Client: The site on ribosome-associated inhibitor A from Vibrio is awkward. Oily side chains sit among lysines, arginines, aspartates and glutamates, and the strand and loop backbones have their own hydrogen-bonding needs. A binder has to cover the oily patches without stranding the charges. The binder here is an antibody Fv, VH plus VL, and numbering simply runs along each chain.

Target sequence: MKLNITGKNIDVTSAIRNHIESKFKKLEKWQVDLISCQATFSEEPNKQKKFEASIRVPKGQLTASAVHEDLYVAINEVEQKLGRQLNKYSHKHEAKRGVTPIPLEEE
Starting binder, VH and VL: VH: QVQLQESGPGLVQPSQSLSITCTVSGFSLTSYIIHWVRQSPGKGLEWLGVIAYSGATLYNAAFISRLSISKDNSKSQVFFKMNSLQTNDTAIYFCVRDLNFSFALAYWGQGTLVTVSA VL: DVLMTQTPLSLPVSLGDQASISCRSSQTLNGGLSFPFLEWYLQKPGQSPKLLIYKASNRFSGVPDRFSGSGSGTDFTLKISRVEAADLGVYYCFQNLHDPFTFGGGTKLEIK

Predicted starting complex, target first:
Amino acid sequence: MKLNITGKNIDVTSAIRNHIESKFKKLEKWQVDLISCQATFSEEPNKQKKFEASIRVPKGQLTASAVHEDLYVAINEVEQKLGRQLNKYSHKHEAKRGVTPIPLEEE
Amino acid sequence: QVQLQESGPGLVQPSQSLSITCTVSGFSLTSYIIHWVRQSPGKGLEWLGVIAYSGATLYNAAFISRLSISKDNSKSQVFFKMNSLQTNDTAIYFCVRDLNFSFALAYWGQGTLVTVSA
Amino acid sequence: DVLMTQTPLSLPVSLGDQASISCRSSQTLNGGLSFPFLEWYLQKPGQSPKLLIYKASNRFSGVPDRFSGSGSGTDFTLKISRVEAADLGVYYCFQNLHDPFTFGGGTKLEIK
């Protein structure tokens, strides 16, 4: 999965980038076409870190956010929230998985 | 250096199909997303669709019945095909690489004019 | 479809002036996040559009800091602190949250 990762007043280190990419690669297991993904993390008051992400899929956009003192915990929470949404999306759209030709009257 | 160049037929008759080839350089189609946009005097700028690095596509619903986007990664080419052209499809057609999967339209080709005229 | 309304349609200025261009969307562009799905583009005569601002306020590489974007929800503004001749042309806003993605009608920045 390819990701756009942006930090507000926080440097996106290779360690942070690698962690996000490794975690979000697990979202590919749902076998949904993931068209694009964006992520942003920022400082919040009281040493909190906010991580936000969105994934574009063929029939929607899935979003999640989390706040935690430990940015890696926030990243993991967002990945889990997106995984639950992808699970629901894949079951809702399971019959449409794998391109189906324009419907014919009968085959 | 990122470059995109559209090559199209120039003139098309009504009801015929349009085929445009976008040739890219300076990056790999296996790692980036390509959008198609057109610009016409009557409708201004219109987003038409996108092909992701994986080959997955998303089309503007107004065009989905007659638009097909495909690519050949090894040739660094993206193919745009639109059927059943009418005179109001006369426009400049652009292929565009987005900014790191954000759908911001960062790198534009110079465009190719397509005129639909009897 | 999300309607993107730009004002003014034409903005005459003198070089060195501040310019302010508004974009209003018919639906919120935040998508439940803190950043909006809104971009600004400049198209000079005879050229392709060029990305200026993404996510409402982030300048694209090579864009001078006299360009600034702001806003969230449905109301967005592009400001140019000291207009130069190179800034003349048509400015477009673009939303990429709601399918189909839509452009505004444009604002022409021109010399008075």
């Amino acid at each position: 999965m390819k990701l756009n990762i942006t930090g507000k007043n926080i440097d996106v280190t290779s360690a942070i980038r690698n962690h996000i990419e490794s975690k979000f690669k697990k979202l590919e297991k749902w076998q949904v076409d993931l068209i694009s993904c964006q992520a942003t993390f920022s400082e919040e008051p009281n040493k909190q870190k906010k991580f936000e992400a969105s994934i574009r899929v063929p029939k929607g956009q899935l979003t999640a956010s989390a706040v935690h003192e430990d940015l890696y915990v926030a990243i993991n929470e967002v990945e889990q929230k997106l995984g639950r949404q992808l699970n629901k999306y894949s079951h809702k759209h399971e019959a449409k998985r794998g391109v189906t030709p324009i419907p014919l009257e009968e085959e | 250096q990122v470059q995109l160049q559209e090559s199209g037929p120039g003139l098309v008759q009504p009801s015929q199909s349009l085929s445009i080839t976008c040739t890219v350089s300076g990056f790999s189609l296996t790692s980036y997303i390509i959008h198609w946009v057109r610009q016409s005097p009557g409708k201004g700028l219109e987003w038409l669709g996108v092909i992701a690095y994986s080959g997955a596509t998303l089309y503007n619903a107004a065009f989905i019945s007659r638009l097909s986007i495909s690519k050949d990664n090894s040739k660094s080419q993206v193919f745009f095909k639109m059927n059943s052209l009418q005179t109001n499809d006369t426009a400049i057609y652009f292929c565009v690489r987005d900014l790191n999967f954000s759908f911001a339209l960062a790198y534009w080709g110079q465009g190719t004019l397509v005129t639909v005229s009897a | 479809d999300v309607l993107m309304t730009q004002t003014p349609l034409s903005l005459p200025v003198s070089l060195g002036d501040q310019a302010s261009i508004s974009c209003r969307s018919s639906q919120t562009l935040n998508g439940g996040l803190s950043f909006p799905f809104l971009e600004w583009y400049l198209q000079k005569p005879g050229q392709s559009p060029k990305l200026l601002i993404y996510k409402a306020s982030n300048r694209f590489s090579g864009v001078p800091d006299r360009f600034s974007g702001s806003g969230s929800g449905t109301d967005f503004t592009l400001k140019i602190s000291r207009v130069e001749a190179a800034d003349l042309g048509v400015y477009y806003c673009f939303q990429n949250l709601h399918d189909p993605f839509t452009f505004g009608g444009g604002t022409k920045l021109e010399i008075k």

Consultant: Every structure and outcome here is computed, not measured, so an experiment could rank these designs differently. At the start, VH is modelled over K2, N4, I35 and S36 of the target, while VL covers E52, T63 and Q61. Both chains reach R56.

Client: The first replacement is VL L33F. L33 sits in CDR-L1 and packs against target E52 and T63. My supervisor wants to know: is the L33F version a better binder than the running best, which for now is the starting design?

Consultant: No, it's predicted to be a far poorer binder, so the starting design stays. The model finds no placement for F33 that it trusts. A likely reason is size: the phenylalanine ring is bulkier than leucine and may not fit against E52 and T63.

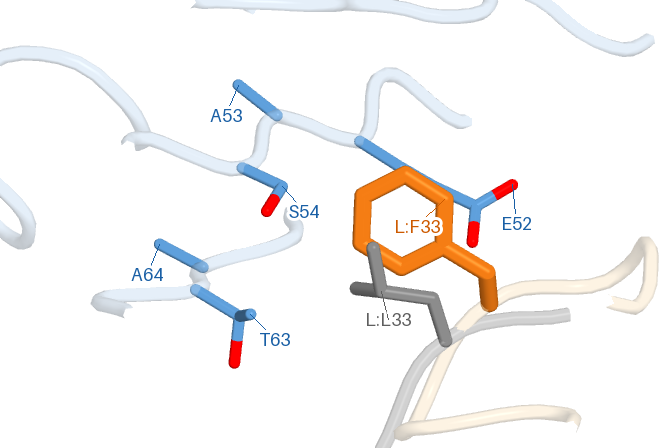
VL L33F near target E52, A53, S54, T63 and A64, with the old side chain in gray, the new one in orange and the target's residues in blue. These views use one predicted model apiece and draw its polar contacts as dashes; the discussion ignores those that don't recur across predictions.

Client: Next, three together: VH A56G + VH F103H + VL S34G. A56, in CDR-H2, touches target D33. F103, in CDR-H3, packs on I35, S36 and R56. S34, in CDR-L1, hydrogen-bonds to E52 through both its backbone and its side chain. I'm worried this might wreck binding. Should I be?

Consultant: Yes, binding is predicted to worsen, and by a large margin. The starting design stays. Again there is no trustworthy placement, so no new contacts can be read. Glycine has no side chain with which to replace serine's bond to E52, and histidine is less oily than phenylalanine. Either loss could matter, but the design can't say which does.

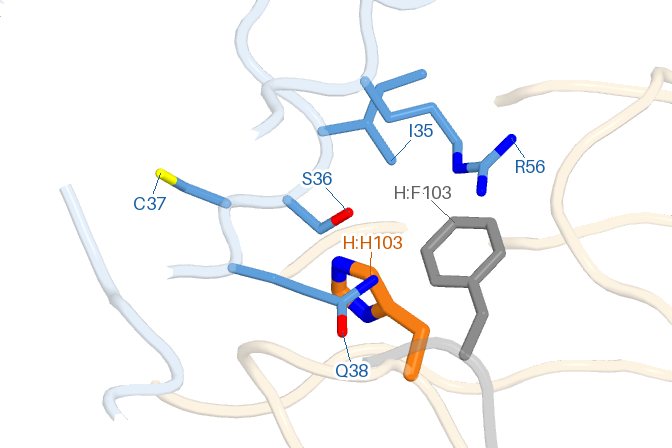
VH F103H, laid onto the earlier design's pose, near target I35, S36, C37, Q38 and R56.

Client: VH A52T, then. A52 is in CDR-H2 and rests on target I35. What is your best estimate: does the replacement strengthen, weaken or preserve binding?

Consultant: Preserves it, by this estimate; the prediction is about level, and the starting design is kept. T52 still packs on I35. Around it, VH S54 gains a hydrogen bond to D33 and VH F101 reaches L34 and I35, but VH Y53 loses K2 and the backbone of VH N100 lets go of N4. The gains and losses may roughly cancel.

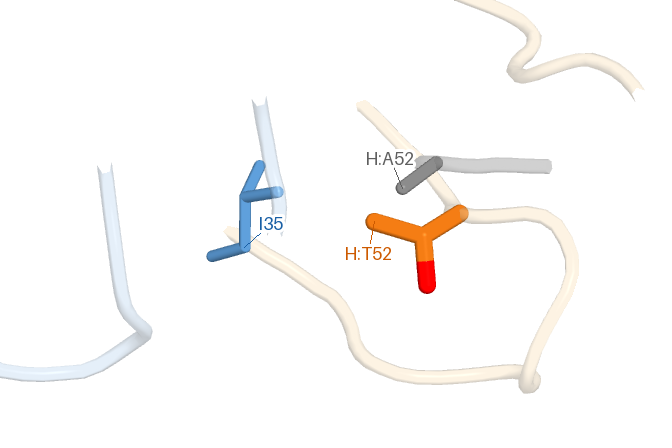
VH A52T near target I35.

Client: True or false: VH F101Y would boost the binder's affinity for the target. F101, in CDR-H3, packs on K2, L3 and S36, and its backbone hydrogen-bonds to S36.

Consultant: True, predicted affinity goes up, and F101Y becomes the running best. Y101 packs on K2, L3 and N4 and keeps the backbone bond to S36, while VH I33 now packs on S36. Tyrosine keeps the aromatic ring and adds a polar group, which probably suits this mixed surface better.

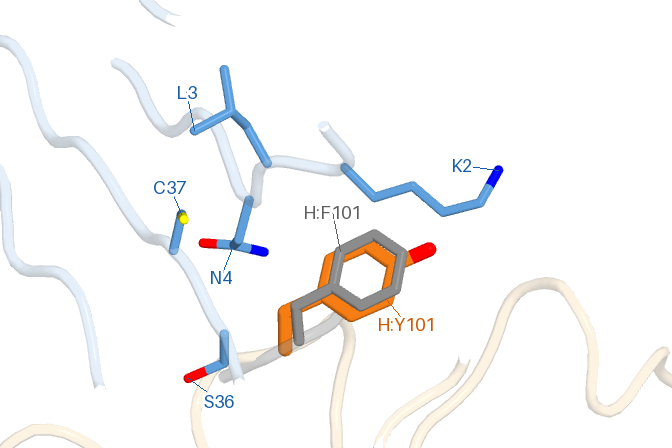
VH F101Y near target K2, L3, N4, S36 and C37.

Client: Can I order VL D99S without worrying about losing binding? D99 is in CDR-L3 and has no steady contact with the target.

Consultant: Yes, binding should improve, according to the model, and D99S is carried forward. S99 has no steady contact either. The changes are elsewhere: VH L58 now packs on target P58, and the side chain of VL N96 hydrogen-bonds to R56, while VH I33 loses S36. Nothing S99 touches explains the gain, so the cause stays open.

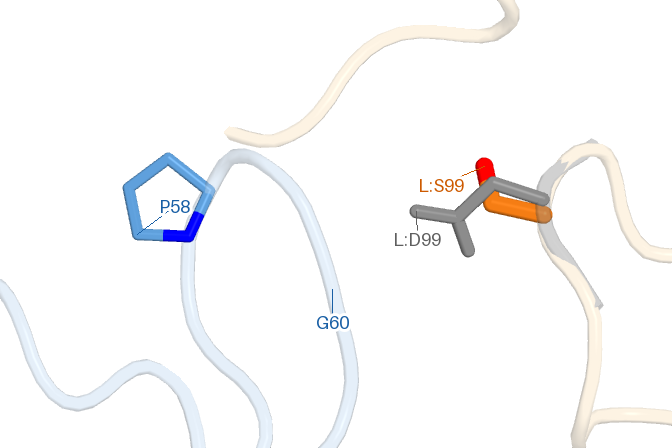
VL D99S near target P58 and G60.

Client: Now VH Y53H. Y53, in CDR-H2, packs on target K2, and its side chain hydrogen-bonds to K2's backbone. Is the Y53H version a better binder than the running best?

Consultant: No, they're predicted to be on par, so Y53 stays. H53 only grazes K2 and I35. The backbone bond from VH Y101 to S36 goes, as does the side-chain bond from VL N96 to R56. On contacts alone a drop would seem natural, and the contacts don't explain why none is predicted.

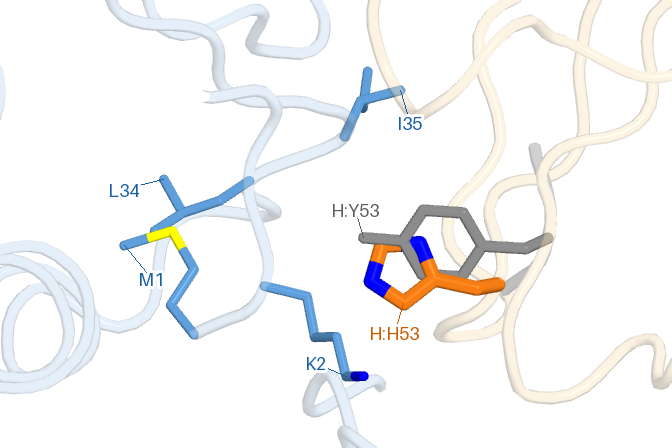
VH Y53H near target M1, K2, L34 and I35.

Client: Another set of three: VH L99M + VL F37W + VL N96T. L99, in CDR-H3, lies lightly against target N4. F37, in CDR-L1, lightly touches Q38, S54, R56 and Q61. N96, in CDR-L3, bonds to R56 through backbone and side chain. I'm worried this might wreck binding. Should I be?

Consultant: Yes, the predicted binding is far worse, and the running best is unchanged. The model has no pose it can stand behind. Tryptophan is larger than phenylalanine, so crowding at VL 37 is one possibility, but this design can't separate the three replacements.

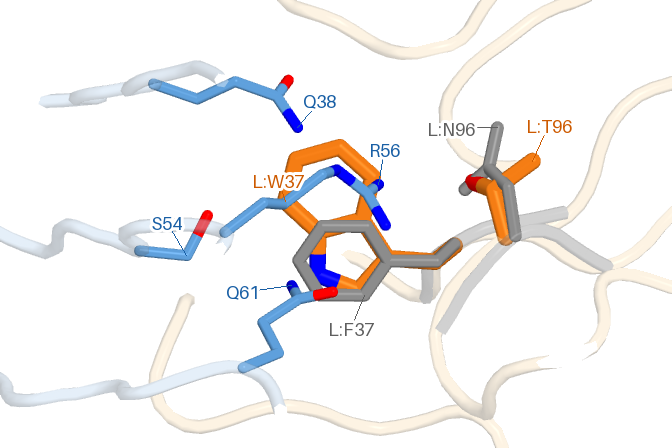
VL F37W and VL N96T, laid onto the earlier design's pose, near target Q38, S54, R56 and Q61.

Client: And VH A52I + VL N96E + VL L97Y? A52 packs on target I35, N96 holds R56 through backbone and side chain, and L97, in CDR-L3, lightly touches R56 and Q61. Does this strengthen, weaken or preserve binding?

Consultant: Weakens, by this estimate, so the running best stands. I52 packs on D33 and I35. E96 bonds to Q38 instead of R56, while Y97 packs on Q61 and its backbone bonds to R56. Elsewhere, VH Y101 pairs backbone to backbone with C37, VH S102 packs on N4 and VL F35 on T40. Against that, VH Y53 loses K2 and VH L58 loses P58. The new contacts seem not to make up for the lost ones, and no single replacement can be blamed.

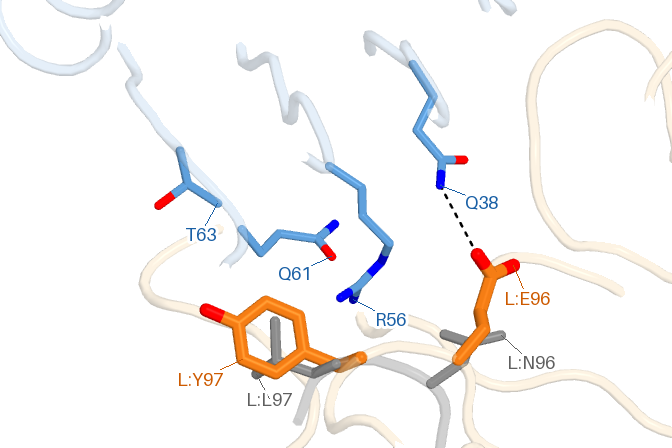
VL N96E and VL L97Y near target Q38, R56, Q61 and T63.

Client: True or false: VL L97F, alone, would boost the binder's affinity. L97 still only brushes target R56 and Q61.

Consultant: True, affinity is predicted to go up, and L97F joins the running best. F97 packs firmly on Q61 and T63. The likely reason is that a broad aromatic ring covers more of this surface than leucine does.

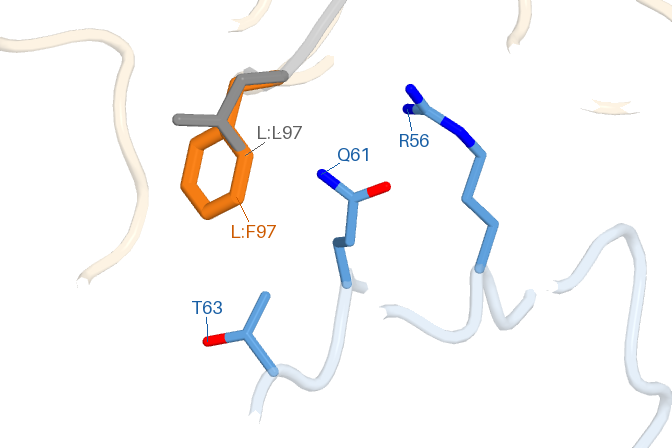
VL L97F near target R56, Q61 and T63.

Client: Can I order VL N96T on its own without worrying about losing binding? In the running best, N96 bonds to target R56 through its backbone only.

Consultant: Yes, binding should hold steady, by the prediction, though with no gain N96 is kept. T96 keeps the backbone bond to R56 and adds one from its side chain. In exchange, VH Y101 loses its backbone bond to S36 and VL F97 loses T63, which may offset the gain. Threonine seems tolerated here, which makes it a less likely culprit in the earlier set with L99M and F37W.

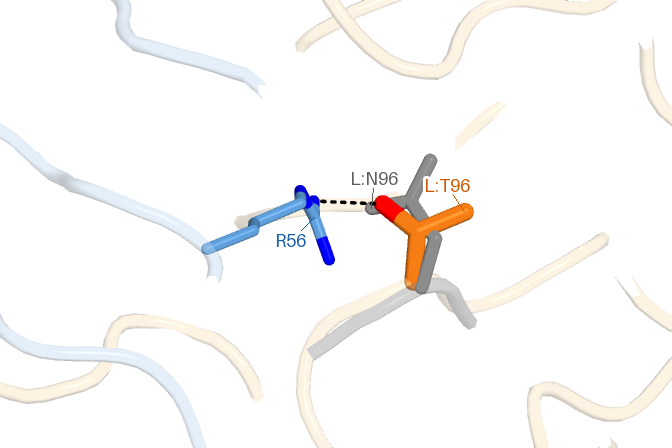
VL N96T near target R56.

Client: Next is VL S34Y. S34 bonds to target E52 through both backbone and side chain. Is the S34Y version a better binder than the running best?

Consultant: No, it's a far poorer binder in the prediction, and S34 stays. The model offers no reliable placement for Y34. Tyrosine is much larger than serine, so there is probably too little room for it beside E52.

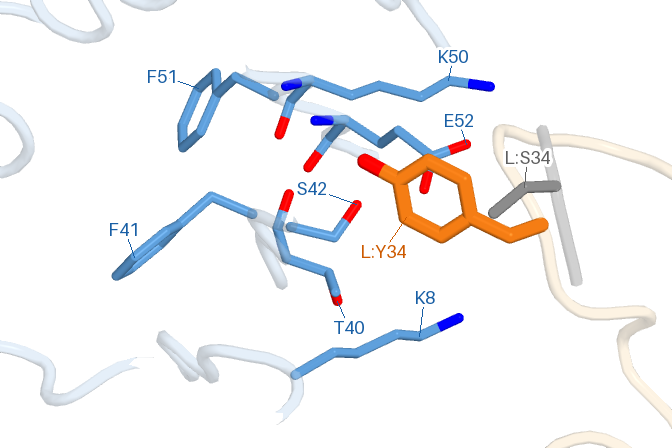
VL S34Y, laid onto the earlier design's pose, near target K8, T40, F41, S42, K50, F51 and E52.

Client: I'm worried VH Y53R might wreck binding. Should I be? Y53 packs on target K2 and bonds to its backbone through the side chain.

Consultant: Yes, binding is predicted to worsen severely, so Y53 remains. The whole pose shifts. R53 makes only slight contact with K2, the backbone of VH N100 loses N4, and VH Y101 loses L3. Arginine and lysine are both positive, so repulsion is a plausible cause.

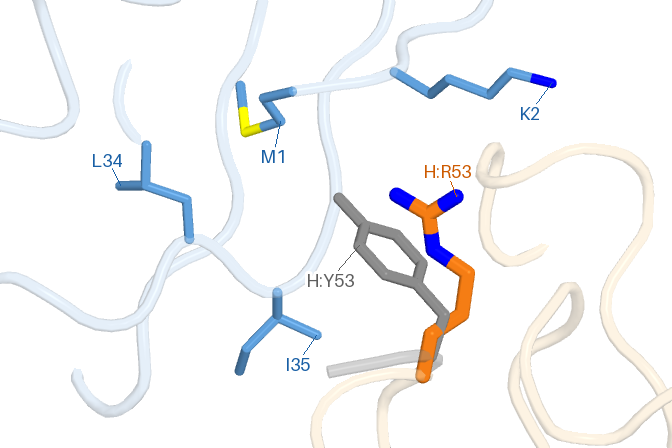
VH Y53R near target M1, K2, L34 and I35.

Client: Then VH S31Y + VH L58K + VL S34K. S31, in CDR-H1, lightly touches target K2. L58, in CDR-H2, packs on I35 and P58, and S34 makes its two bonds to E52. Does this strengthen, weaken or preserve binding?

Consultant: Weakens, by this estimate, and by a wide margin. The running best doesn't change. No dependable pose emerges. L58K swaps an oily side chain for a charged one against I35 and P58, which may well hurt, but the other two replacements could be just as responsible.

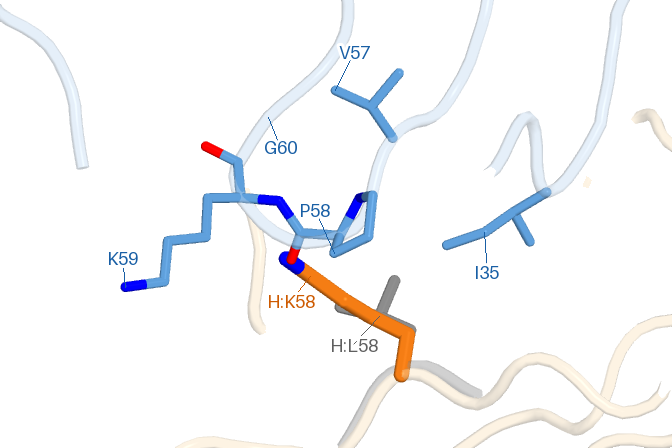
VH L58K, laid onto the earlier design's pose, near target I35, V57, P58, K59 and G60.

Client: True or false: VH L99F would boost the binder's affinity. L99 makes only light contact with target N4.

Consultant: False; affinity is predicted to stay level, and L99 is kept. F99 has no steady contact with the target, though VL K55 picks up a hydrogen bond to Q38. The side chain seems to sit too far from the target for its extra size to count.

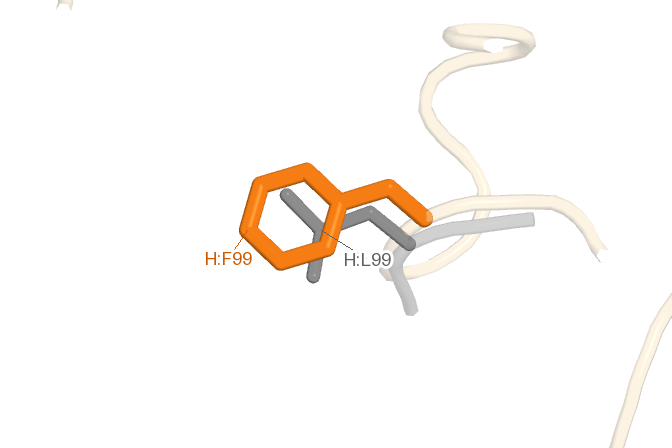
VH L99F, with no target residue close enough to be drawn.

Client: Can I order VH Y53W + VH Y101R + VL S34T without worrying about losing binding? Y53 holds target K2. Y101 packs on K2, L3 and N4, with a backbone bond to S36. S34 bonds to E52.

Consultant: No, binding likely drops, according to the model, so the running best holds. W53 moves to L34 and I35. R101 packs on K2, bonds to its backbone through the side chain, and pairs backbone to backbone with C37. T34 keeps both bonds to E52 and also packs on it and K50. VL F37 gains S54, but VH L58 loses P58 and VL F97 loses T63. R101 puts a positive charge next to K2, which may cost something, though the three can't be separated.

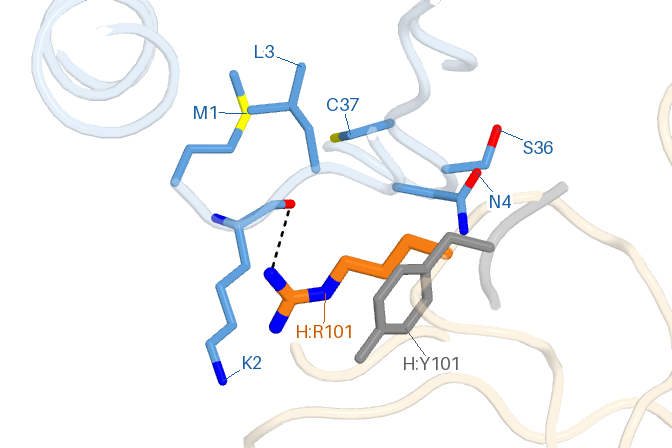
VH Y101R near target M1, K2, L3, N4, S36 and C37.

Client: VH F103A alone. F103 packs on target I35, S36 and R56. Is this version a better binder than the running best?

Consultant: No, it's predicted to be a poorer binder, and F103 stays. A103 only skims S36. VH L58 and VL F101 both move onto R56, but the backbone bond from VH Y101 to S36 disappears. Alanine is probably too small to fill the space the ring covers.

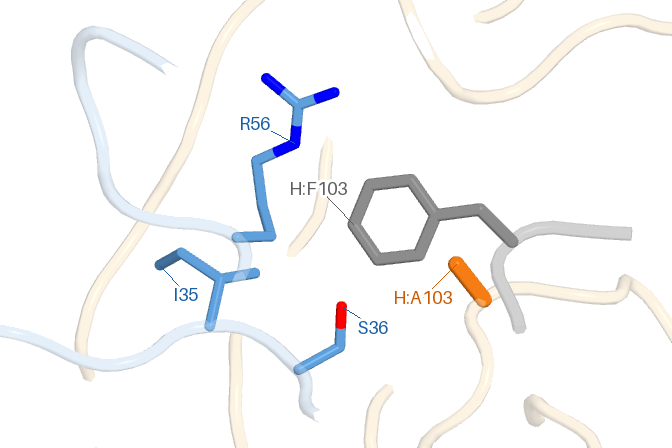
VH F103A near target I35, S36 and R56.

Client: I'm worried VH A56N + VH Y101Q + VH S102T might wreck binding. Should I be? A56 packs on target D33. Y101 packs on K2, L3 and N4, with its backbone bonded to S36. S102, in CDR-H3, lightly touches Q38 and R56.

Consultant: No, it should enhance it, by the prediction, and all three are carried forward. N56 still packs on D33, and its side chain bonds to the backbone of L34. Q101 bonds through its side chain to the backbones of K2 and C37 and packs on S36. T102 touches N4, Q38 and R56 only lightly, and VL K55 bonds to Q38. Polar, uncharged side chains that satisfy the target's backbone are a likely reason, but the three share the credit.

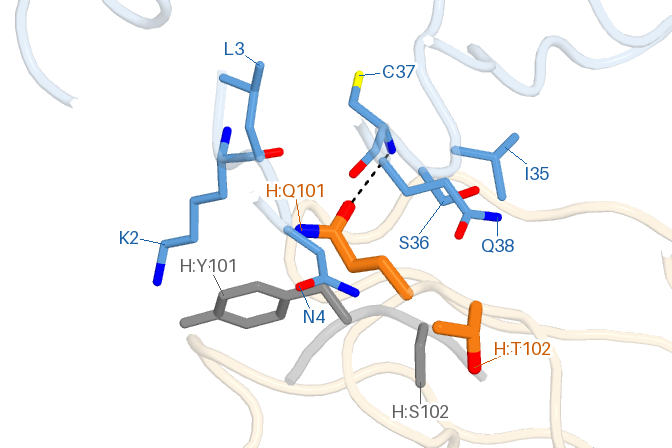
VH Y101Q and VH S102T near target K2, L3, N4, I35, S36, C37 and Q38.

Client: And VH I33L? I33, in CDR-H1, lightly touches target I35 and S36. Does it strengthen, weaken or preserve binding?

Consultant: Preserves it, by this estimate, so I33 is kept. L33 touches the same two residues just as lightly. Leucine and isoleucine are alike in size and oiliness, which fits a level prediction.

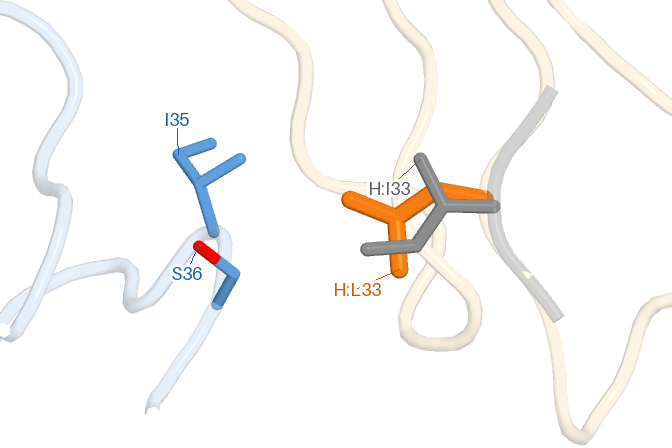
VH I33L near target I35 and S36.

Client: Which design is the overall best, then?

Consultant: The one carrying VH A56N + VH F101Q + VH S102T + VL L97F + VL D99S relative to the start. It is predicted to bind far better than the starting design, and its modelled interface is confident.

Best design, VH and VL: VH: QVQLQESGPGLVQPSQSLSITCTVSGFSLTSYIIHWVRQSPGKGLEWLGVIAYSGNTLYNAAFISRLSISKDNSKSQVFFKMNSLQTNDTAIYFCVRDLNQTFALAYWGQGTLVTVSA VL: DVLMTQTPLSLPVSLGDQASISCRSSQTLNGGLSFPFLEWYLQKPGQSPKLLIYKASNRFSGVPDRFSGSGSGTDFTLKISRVEAADLGVYYCFQNFHSPFTFGGGTKLEIK

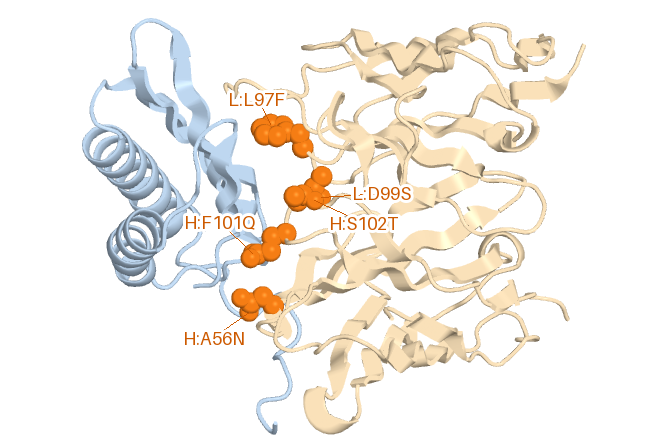
The whole final complex, with the target in pale blue, the binder in pale orange and the side chains that differ from the start as orange spheres.

Client: What does this target want from a binder?

Consultant: On VH, the predictions favor an aromatic ring at 103, over I35, S36 and R56; alanine alone weakens it. Position 101 does well with a side chain that is polar but uncharged. Tyrosine beats phenylalanine there, and glutamine appears in the best design, though it arrives with N56 and T102. N56 is promising on the same shared evidence. At 53, tyrosine serves well next to K2 and histidine holds level, but arginine is strongly disfavored. Keep 58 oily, against P58; lysine there has been tried only in a failing set.

On VL, the predictions favor leucine at 33 and a small serine at 34, beside E52 and T63. Phenylalanine at 33 and tyrosine at 34 are each heavily penalized. Phenylalanine suits 97, over Q61 and T63. Position 96 works as asparagine or threonine, both of which keep a backbone bond to R56. Serine at 99 helps for reasons the contacts don't show.

VH 33, 52 and 99 accept the similar or modestly larger side chains tried singly, without gain. Above all, avoid positive charge near K2 and extra bulk in the CDR-L1 contacts with E52.